Designing an antibody Fv against a Vibrio site-specific integrase

The target is a site-specific integrase from Vibrio: MTLLRQQLIDEMAVRRFSPKTHASYLRWVKELSTTYDLSPDLLTDQQISVYLRTLTTERSLSSSTCAQALNAILFFYRAVLNREF

The starting Fv, with each chain numbered sequentially: VH: EVQLVESGAEVKKPGASVKVSCKASGYTFTRYFIHWVRQAPGQRLEWMGWIFPGLDFIKYSQKFQDRVTITRDTSASTAYMELSSLRSEDTAIYYCARGIYYDPNSPNGYVDAALEYWGQGTLVTVSS VL: QSALTQPASVSGSPGQSITISCTGTSSDIGGYDYVSWFQQHPGKAPKLMLYDVSKRPSGVSSRFSGSKSGNTASLTISGLQAEDEADYYCSSEAEDDAAVFGGGTKLTVL

In silico complex, binder last:
Amino acid sequence: MTLLRQQLIDEMAVRRFSPKTHASYLRWVKELSTTYDLSPDLLTDQQISVYLRTLTTERSLSSSTCAQALNAILFFYRAVLNREF
Amino acid sequence: EVQLVESGAEVKKPGASVKVSCKASGYTFTRYFIHWVRQAPGQRLEWMGWIFPGLDFIKYSQKFQDRVTITRDTSASTAYMELSSLRSEDTAIYYCARGIYYDPNSPNGYVDAALEYWGQGTLVTVSS
Amino acid sequence: QSALTQPASVSGSPGQSITISCTGTSSDIGGYDYVSWFQQHPGKAPKLMLYDVSKRPSGVSSRFSGSKSGNTASLTISGLQAEDEADYYCSSEAEDDAAVFGGGTKLTVL
């Protein structure tokens, strides 16, 4: 378990996110990191944008699923890394 | 007050392109999705796509994906929709509408109420 | 993309209740709880009346209510008033589109 993963868990716990939201957010941030084989704090805005674009173009995910991914990613960067886009 | 103000009506010939602008005010532009929806005379509303202006994150309707381009200029708080290879059946009113809001302090990270605020509409007429 | 089915028109008298149906499939209304209803007066942009099946935006009268059963969503307007005369559109999230709209229902208040 990485420091960033624990920080994400702690920020969700403080805000009393549901267990489903916890699992979803952890999964999306892990997938983002795995896609680039990099810790998510090392990713550029361009890399994050490319990842999100692949969800809508290459993977053809629903709008609802794409929004879930965006929410998890925005929450992580804003709440854990103090990074705004 | 939240406002979406669209560019003026356009008359185009078949095969041309049109670019409609949507200037947002009264809220933080980069935190809300913007949707594009059109309505041909006497017809139903048709969803064309959305953009999240804070990132290059865009989804297009399958029907329009080959001809529509949605962009934004965050410094101008303005979204754009460009439709290419126009035909007579593209004659319609084109609306922008504000989508859902992400709030990091919400338990679920969302604020409900998508498509509450709409632009006034831009009439695009395609005629030979 | 598929369209949602609405009756072409409905009518009612002032003070009465009416219901407008919106029928889709398991790939939209049946599969998601993201049904919205829009009121549109001639020459104007649509106005959101209900979202997430039954939630009202701020400023929308409690005379407007919504429900869903299976693949059919319903808008109910109670205490009909002349100003309710308009076109009404339903929408739902679908697999690929953020919104798929119904064909619209013209409400006439007699």
């Amino acid at each position: 378990m990485t420091l960033l993963r624990q920080q994400l868990i702690d920020e969700m716990a403080v805000r009393r996110f549901s267990p489903k939201t916890h699992a979803s957010y952890l999964r999306w941030v892990k997938e983002l990191s795995t896609t680039y084989d990099l810790s998510p704090d090392l990713l550029t805005d361009q890399q994050i944008s490319v990842y999100l674009r692949t969800l809508t173009t290459e993977r053809s995910l629903s709008s609802s699923t794409c929004a879930q991914a965006l929410n998890a990613i925005l929450f992580f960067y804003r709440a854990v890394l103090n990074r705004e886009f | 007050e939240v406002q979406l103000v669209e560019s003026g009506a356009e008359v185009k010939k078949p095969g041309a392109s049109v670019k409609v602008s949507c200037k947002a005010s009264g809220y933080t532009f980069t935190r809300y999705f913007i949707h594009w929806v059109r309505q041909a005379p006497g017809q139903r509303l048709e969803w064309m796509g959305w953009i999240f202006p804070g990132l290059d994150f865009i989804k297009y309707s399958q029907k329009f994906q080959d001809r529509v381009t949605i962009t934004r200029d965050t410094s101008a708080s303005t979204a754009y929709m460009e439709l290419s290879s126009l035909r007579s059946e593209d004659t319609a009113i084109y609306y922008c509408a504000r989508g859902i809001y992400y709030d990091p302090n919400s338990p679920n990270g969302y604020v409900d109420a998508a498509l509450e605020y709409w632009g006034q509409g831009t009439l695009v007429t395609v005629s030979s | 993309q598929s369209a949602l089915t609405q009756p072409a028109s409905v009518s009612g008298s002032p003070g009465q209740s009416i219901t407008i149906s919106c029928t889709g499939t398991s790939s939209d209304i049946g599969g998601y709880d993201y049904v919205s209803w829009f009121q549109q007066h001639p020459g104007k942009a649509p106005k959101l009346m209900l979202y997430d099946v039954s939630k009202r935006p701020s400023g929308v009268s409690s005379r407007f209510s919504g429900s869903k059963s299976g693949n059919t969503a319903s808008l109910t307007i109670s205490g009909l008033q002349a100003e309710d005369e308009a076109d009404y559109y339903c929408s739902s999230e679908a697999e690929d589109d953020a919104a798929v709209f119904g064909g619209g229902t013209k409400l006439t208040v007699l």

All structures and binding outcomes here are computed predictions, and none has been checked by experiment.

1. Problem: Heavy F57 in CDR-H2 rests against target L52, T56, C66 and L70. What happens when heavy F57T replaces its ring with a small polar side chain? Solution: The mutant is expected to be a much weaker binder than the starting design, which is kept. The model can no longer place the antibody reliably on the target. Threonine probably cannot cover the largely nonpolar patch that the ring spans.

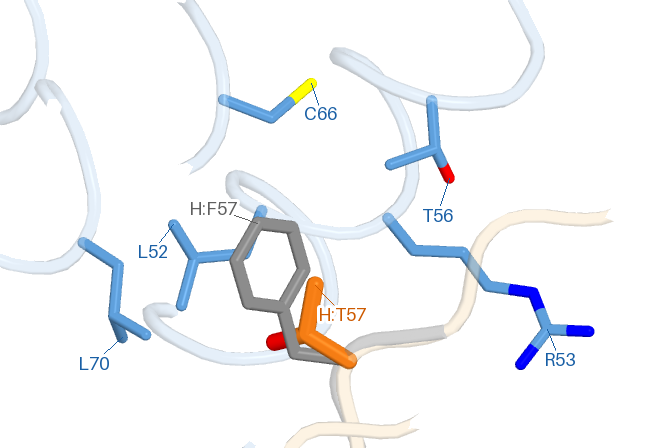
Heavy F57T near target L52, R53, T56, C66 and L70, with the old side chain gray, the new one orange and target residues blue. Here and below, any dashes link polar atoms that lie close in one sampled model; the description keeps to bonds found in a majority of the models.

2. Problem: Heavy S106 in CDR-H3 only grazes target F17. How does heavy S106V, which makes it branched and nonpolar, fare? Solution: This mutant is expected to be a stronger binder and becomes the best design so far. The valine still just brushes target F17, while heavy L55 gains contact with target L52. The benefit may come from a subtle change in how the antibody sits, since the local contacts do not explain it.

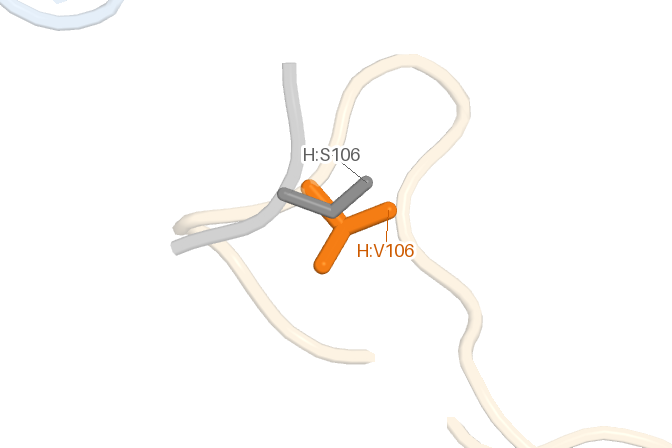
Heavy S106V, with no target residue near enough to be drawn.

3. Problem: Heavy R31 in CDR-H1 forms a salt bridge with target E84 but lies near the like charge of target R78. Heavy Y101 in CDR-H3 has no lasting target contact. What follows from heavy R31E+Y101D? Solution: A much weaker binder is expected, so both mutations are dropped. Neither acidic residue holds a target contact, and the antibody shifts: heavy W50 loses target S63 and C66, and heavy F52 loses target L70. The broken salt bridge or a disturbed CDR-H3 could be responsible.

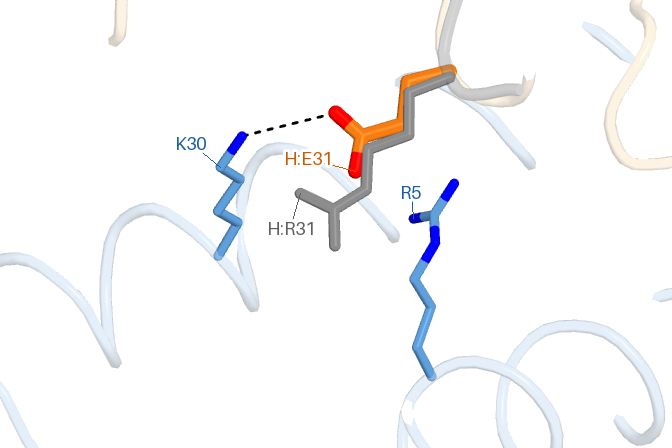
Heavy R31E, shown with target R5 and K30.

4. Problem: Heavy G54 in CDR-H2 lightly touches target F85, and heavy N108 in CDR-H3 makes a backbone hydrogen bond to target N71. What does the added bulk of heavy G54L+N108Y do? Solution: The mutant is expected to be a much weaker binder than the best design so far and is set aside. No dependable binding arrangement emerges. Leucine may disfavor a backbone shape that glycine allows, or tyrosine may crowd the target, but the pair cannot separate these ideas.

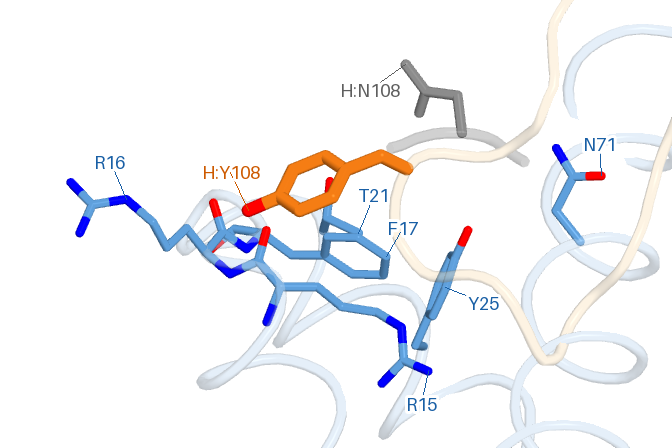
Heavy N108Y among target R15, R16, F17, T21, Y25 and N71.

5. Problem: In CDR-H3, heavy N105 skims target R15, and heavy E116 makes no consistent target contact. What is the effect of heavy N105G+E116L? Solution: The result is expected to be a much weaker binder, and neither mutation stays. The antibody's placement becomes uncertain, which such sparse contacts do not explain. A flexible glycine or the loss of a charge at the loop's base might change the shape of CDR-H3.

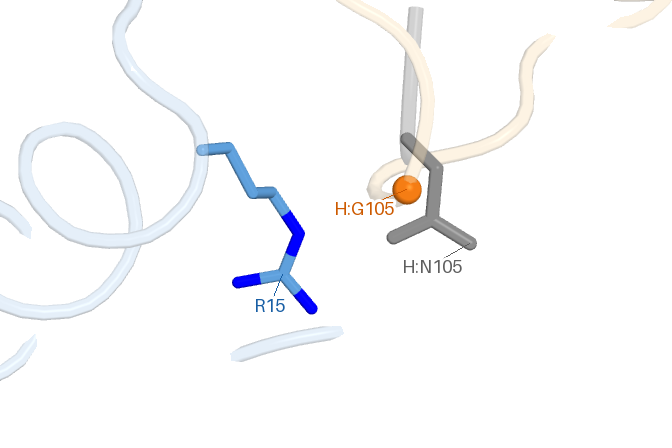
Heavy N105G beside target R15.

6. Problem: Light E93 in CDR-L3 lies against target S64 and hydrogen bonds to its backbone. How does the aromatic ring of light E93F compare? Solution: It is expected to give about as strong a binder, and the best design so far keeps its glutamate. The ring touches target S64 without the hydrogen bond. Heavy T30 gains a hydrogen bond to the backbone of target F85, and heavy R31 settles against target E84. Meanwhile, heavy W50 loses target S63 and C66, and heavy I58 loses its backbone bond to target T56. These gains and losses plausibly cancel.

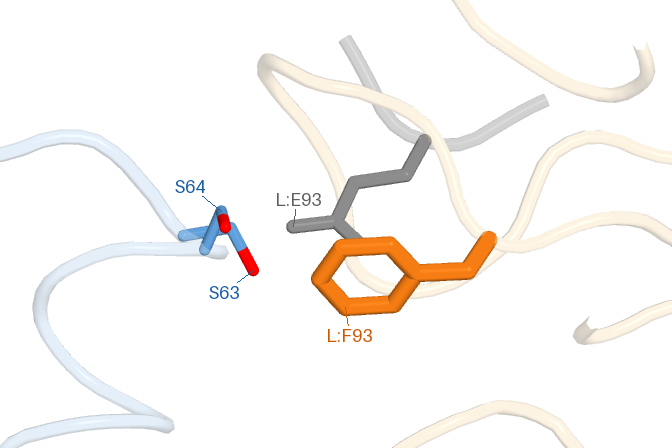
Light E93F next to target S63 and S64.

7. Problem: Heavy F52 in CDR-H2 contacts target L70 and L74, while heavy Y102 in CDR-H3 contacts target N71 and L74. What comes of exchanging both rings in heavy F52I+Y102Q? Solution: This pair is expected to make a much weaker binder and is discarded. The model finds no convincing complex. Broad rings probably cover these helical leucines better than a branched isoleucine and a polar glutamine do, though each mutation's share is unknown.

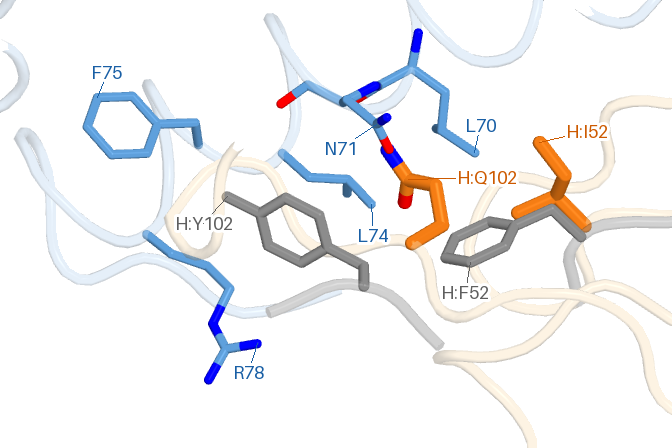
Heavy F52I+Y102Q with target L70, N71, L74, F75 and R78.

8. Problem: Heavy F57 covers target L52, T56, C66 and L70, and the backbone of heavy N108 bonds to target N71. What if heavy F57R+N108Q introduces a positive charge and a longer amide? Solution: The mutant is expected to be a much weaker binder, so the best design so far stands. Its position on the target is unresolved. Arginine would bring charge onto a nonpolar patch near the positive target R53, a likely penalty, although the glutamine may also contribute.

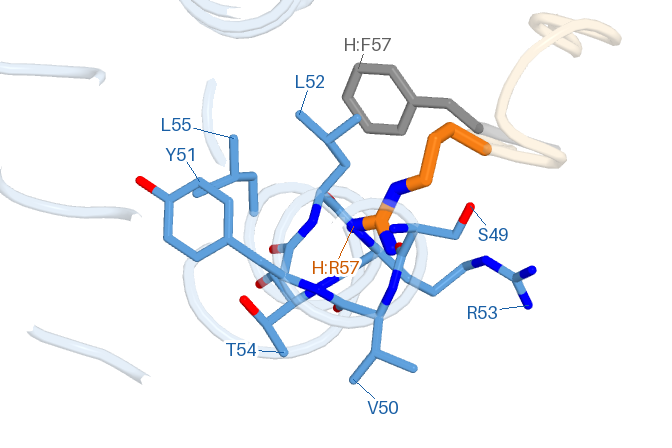
Heavy F57R beside target residues S49 through L55.

9. Problem: Heavy F57K+N108F puts lysine in place of the ring on target L52, T56, C66 and L70, and a ring in place of the asparagine bonded to target N71. How does this combination do? Solution: Again a much weaker binder is expected, with no trustworthy placement, and it is not kept. Every mutant lacking heavy F57 fares badly, which suggests that the ring matters. Heavy N108 never changes alone, so its own tolerance remains unclear.

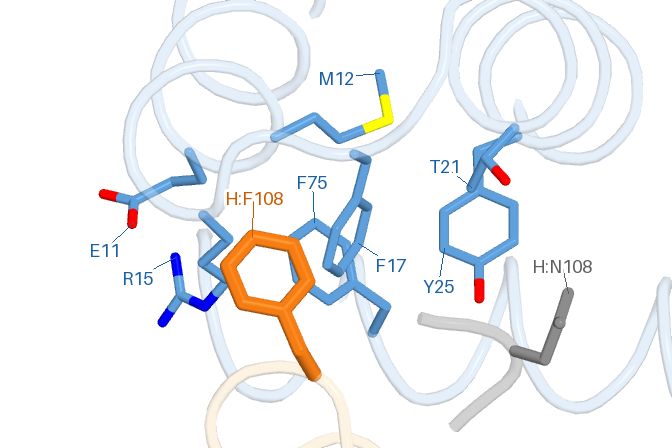
Heavy N108F among target E11, M12, R15, F17, T21, Y25 and F75.

10. Problem: Heavy Y102 leans on target N71 and L74, and heavy V106 brushes target F17. What results when heavy Y102V+V106F removes one CDR-H3 ring and adds another? Solution: The mutant is expected to be a binder of similar strength and is not adopted. Neither new residue keeps a steady hold on the target. The heavy Y102 ring thus seems dispensable here, which hints, without proof, that heavy F52I is the more damaging half of mutant 7.

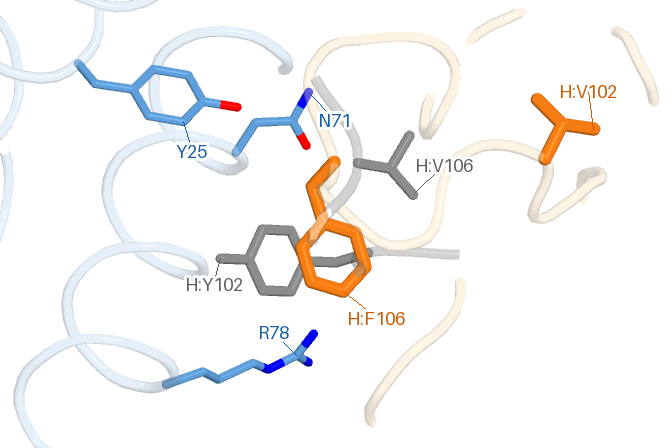
Heavy Y102V+V106F with target Y25, N71 and R78.

11. Problem: Heavy F29 in CDR-H1 has no persistent target contact, and light E95 in CDR-L3 just reaches target S62. What do the smaller side chains of heavy F29I + light E95D bring? Solution: Together they are expected to give a stronger binder, and both join heavy S106V in the best design so far. Heavy I29 still lacks a steady contact, and light D95 only grazes target S62. However, heavy Y110 now packs against target A67, and light Y34 against target S64. The gain may come from neighboring loops settling differently, and neither mutation can be credited alone.

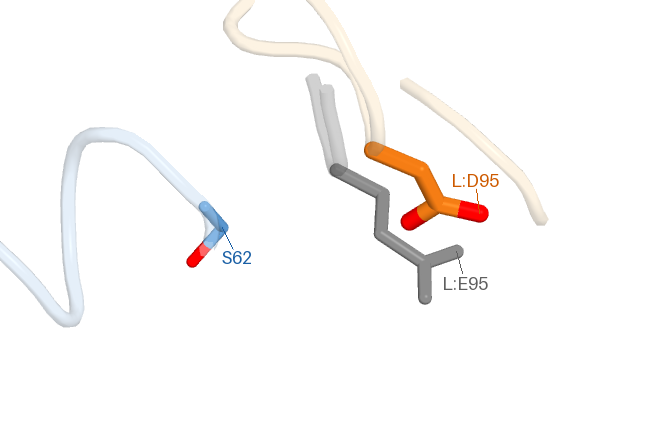
Light E95D beside target S62.

12. Problem: Light E93 now nestles against target S63 and S64, hydrogen bonding to both backbones and to the S64 side chain. What does light E93Y do in this setting? Solution: It is expected to make a much weaker binder, so the glutamate stays. Tyrosine touches target S64 but makes none of those bonds. Heavy W50 also loses target S63 and C66, and heavy I58 loses target R53. The contrast with light E93F may arise because the glutamate now has more bonds to lose, though tyrosine's hydroxyl could also matter.

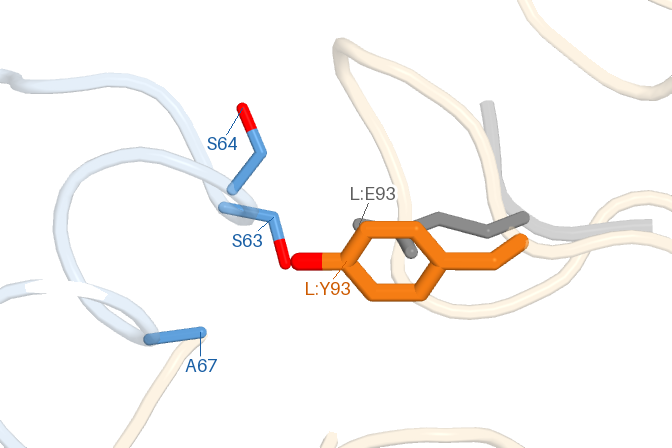
Light E93Y with target S63, S64 and A67.

13. Problem: Light Y32 in CDR-L1 sits against target S62. How does the design respond to the aliphatic side chain of light Y32I? Solution: The mutant is expected to be a weaker binder and is left behind. Isoleucine makes no stable target contact. Heavy K59 picks up target S62, but heavy Y110 loses target A67, light Y34 loses target S64, and light E93 loses its bond to the backbone of target S63. The tyrosine probably helps hold this side of the interface in place.

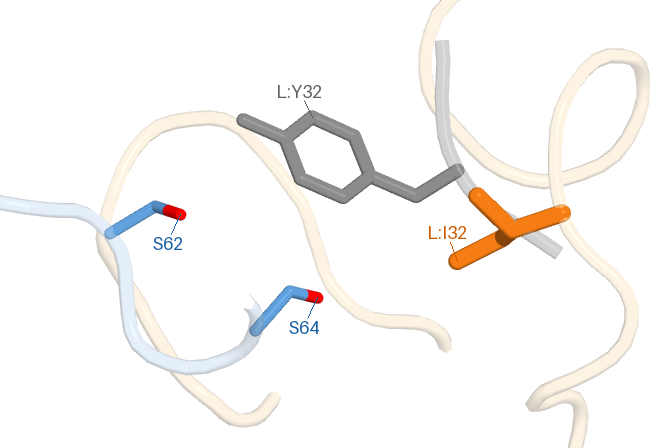
Light Y32I near target S62 and S64.

14. Problem: Heavy G109 in CDR-H3 hydrogen bonds through its backbone to target N71. What happens when heavy G109S adds a small side chain? Solution: A much weaker binder is expected, and the glycine is retained. The model cannot settle on a bound arrangement. Glycine permits close approach and unusual backbone angles, and the bond to target N71 may need either.

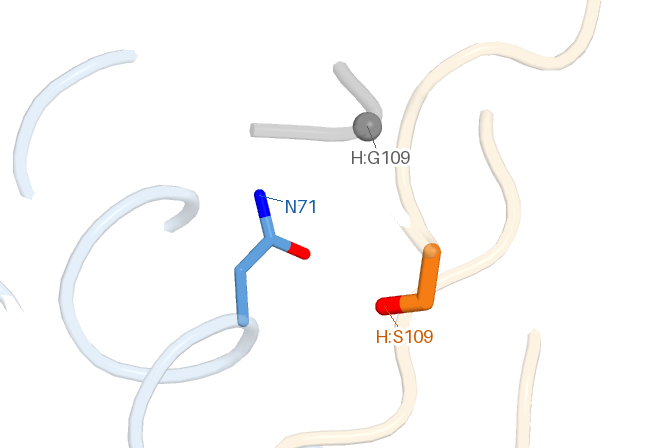
Heavy G109S beside target N71.

15. Problem: Heavy D56 in CDR-H2, which forms a salt bridge with target R53 in the starting design, now only skirts target S49 and R53. What is the effect of heavy D56Y? Solution: The mutant is expected to be a much weaker binder and is not carried forward. It has no reliable placement, and the faint contacts alone do not say why. Aspartate may support the loop's turn or complement the nearby positive charge in a way that a bulky, neutral ring cannot.

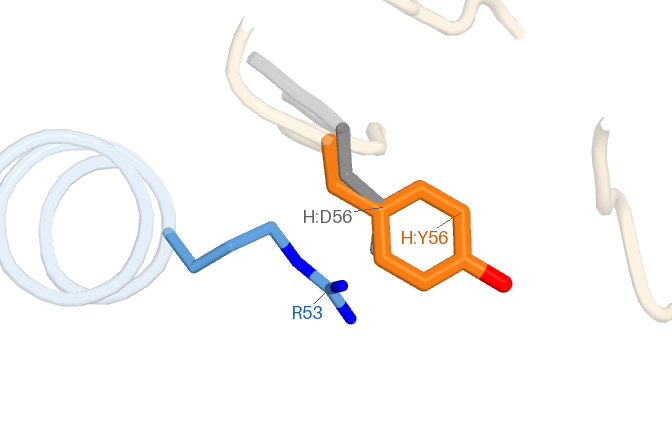
Heavy D56Y beside target R53.

The best design overall is mutant 11, which carries heavy F29I + heavy S106V + light E95D. It is expected to be a much stronger binder than the starting design, and its interface is predicted with confidence.

Its sequence is: VH: EVQLVESGAEVKKPGASVKVSCKASGYTITRYFIHWVRQAPGQRLEWMGWIFPGLDFIKYSQKFQDRVTITRDTSASTAYMELSSLRSEDTAIYYCARGIYYDPNVPNGYVDAALEYWGQGTLVTVSS VL: QSALTQPASVSGSPGQSITISCTGTSSDIGGYDYVSWFQQHPGKAPKLMLYDVSKRPSGVSSRFSGSKSGNTASLTISGLQAEDEADYYCSSEADDDAAVFGGGTKLTVL

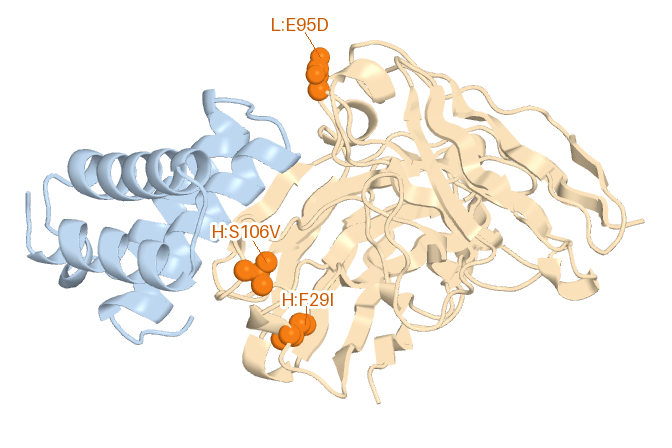
The whole final complex, with the target pale blue, the binder pale orange and the side chains that differ from the start as orange spheres.

Against this target, the predictions favor aromatic side chains over the nonpolar helical surface formed by target L52, C66, L70 and L74. Heavy F57 has the clearest support, and heavy F33, W50 and F52 share that surface with the aliphatic heavy L55. Around target S62 to S64, they favor a hydrogen-bonding glutamate at light 93 and a tyrosine at light 32. At target N71, they favor a backbone contact from glycine at heavy 109.

The modelled gains come from residues with little or no direct contact: valine at heavy 106, and isoleucine at heavy 29 paired with aspartate at light 95. Sparse contact does not make a position safe to change, however, as heavy D56Y and heavy N105G+E116L show. The predictions also argue against small polar or charged residues at heavy 57, against making heavy 31 and 101 both acidic, and against removing the rings at heavy 52 and 102 together.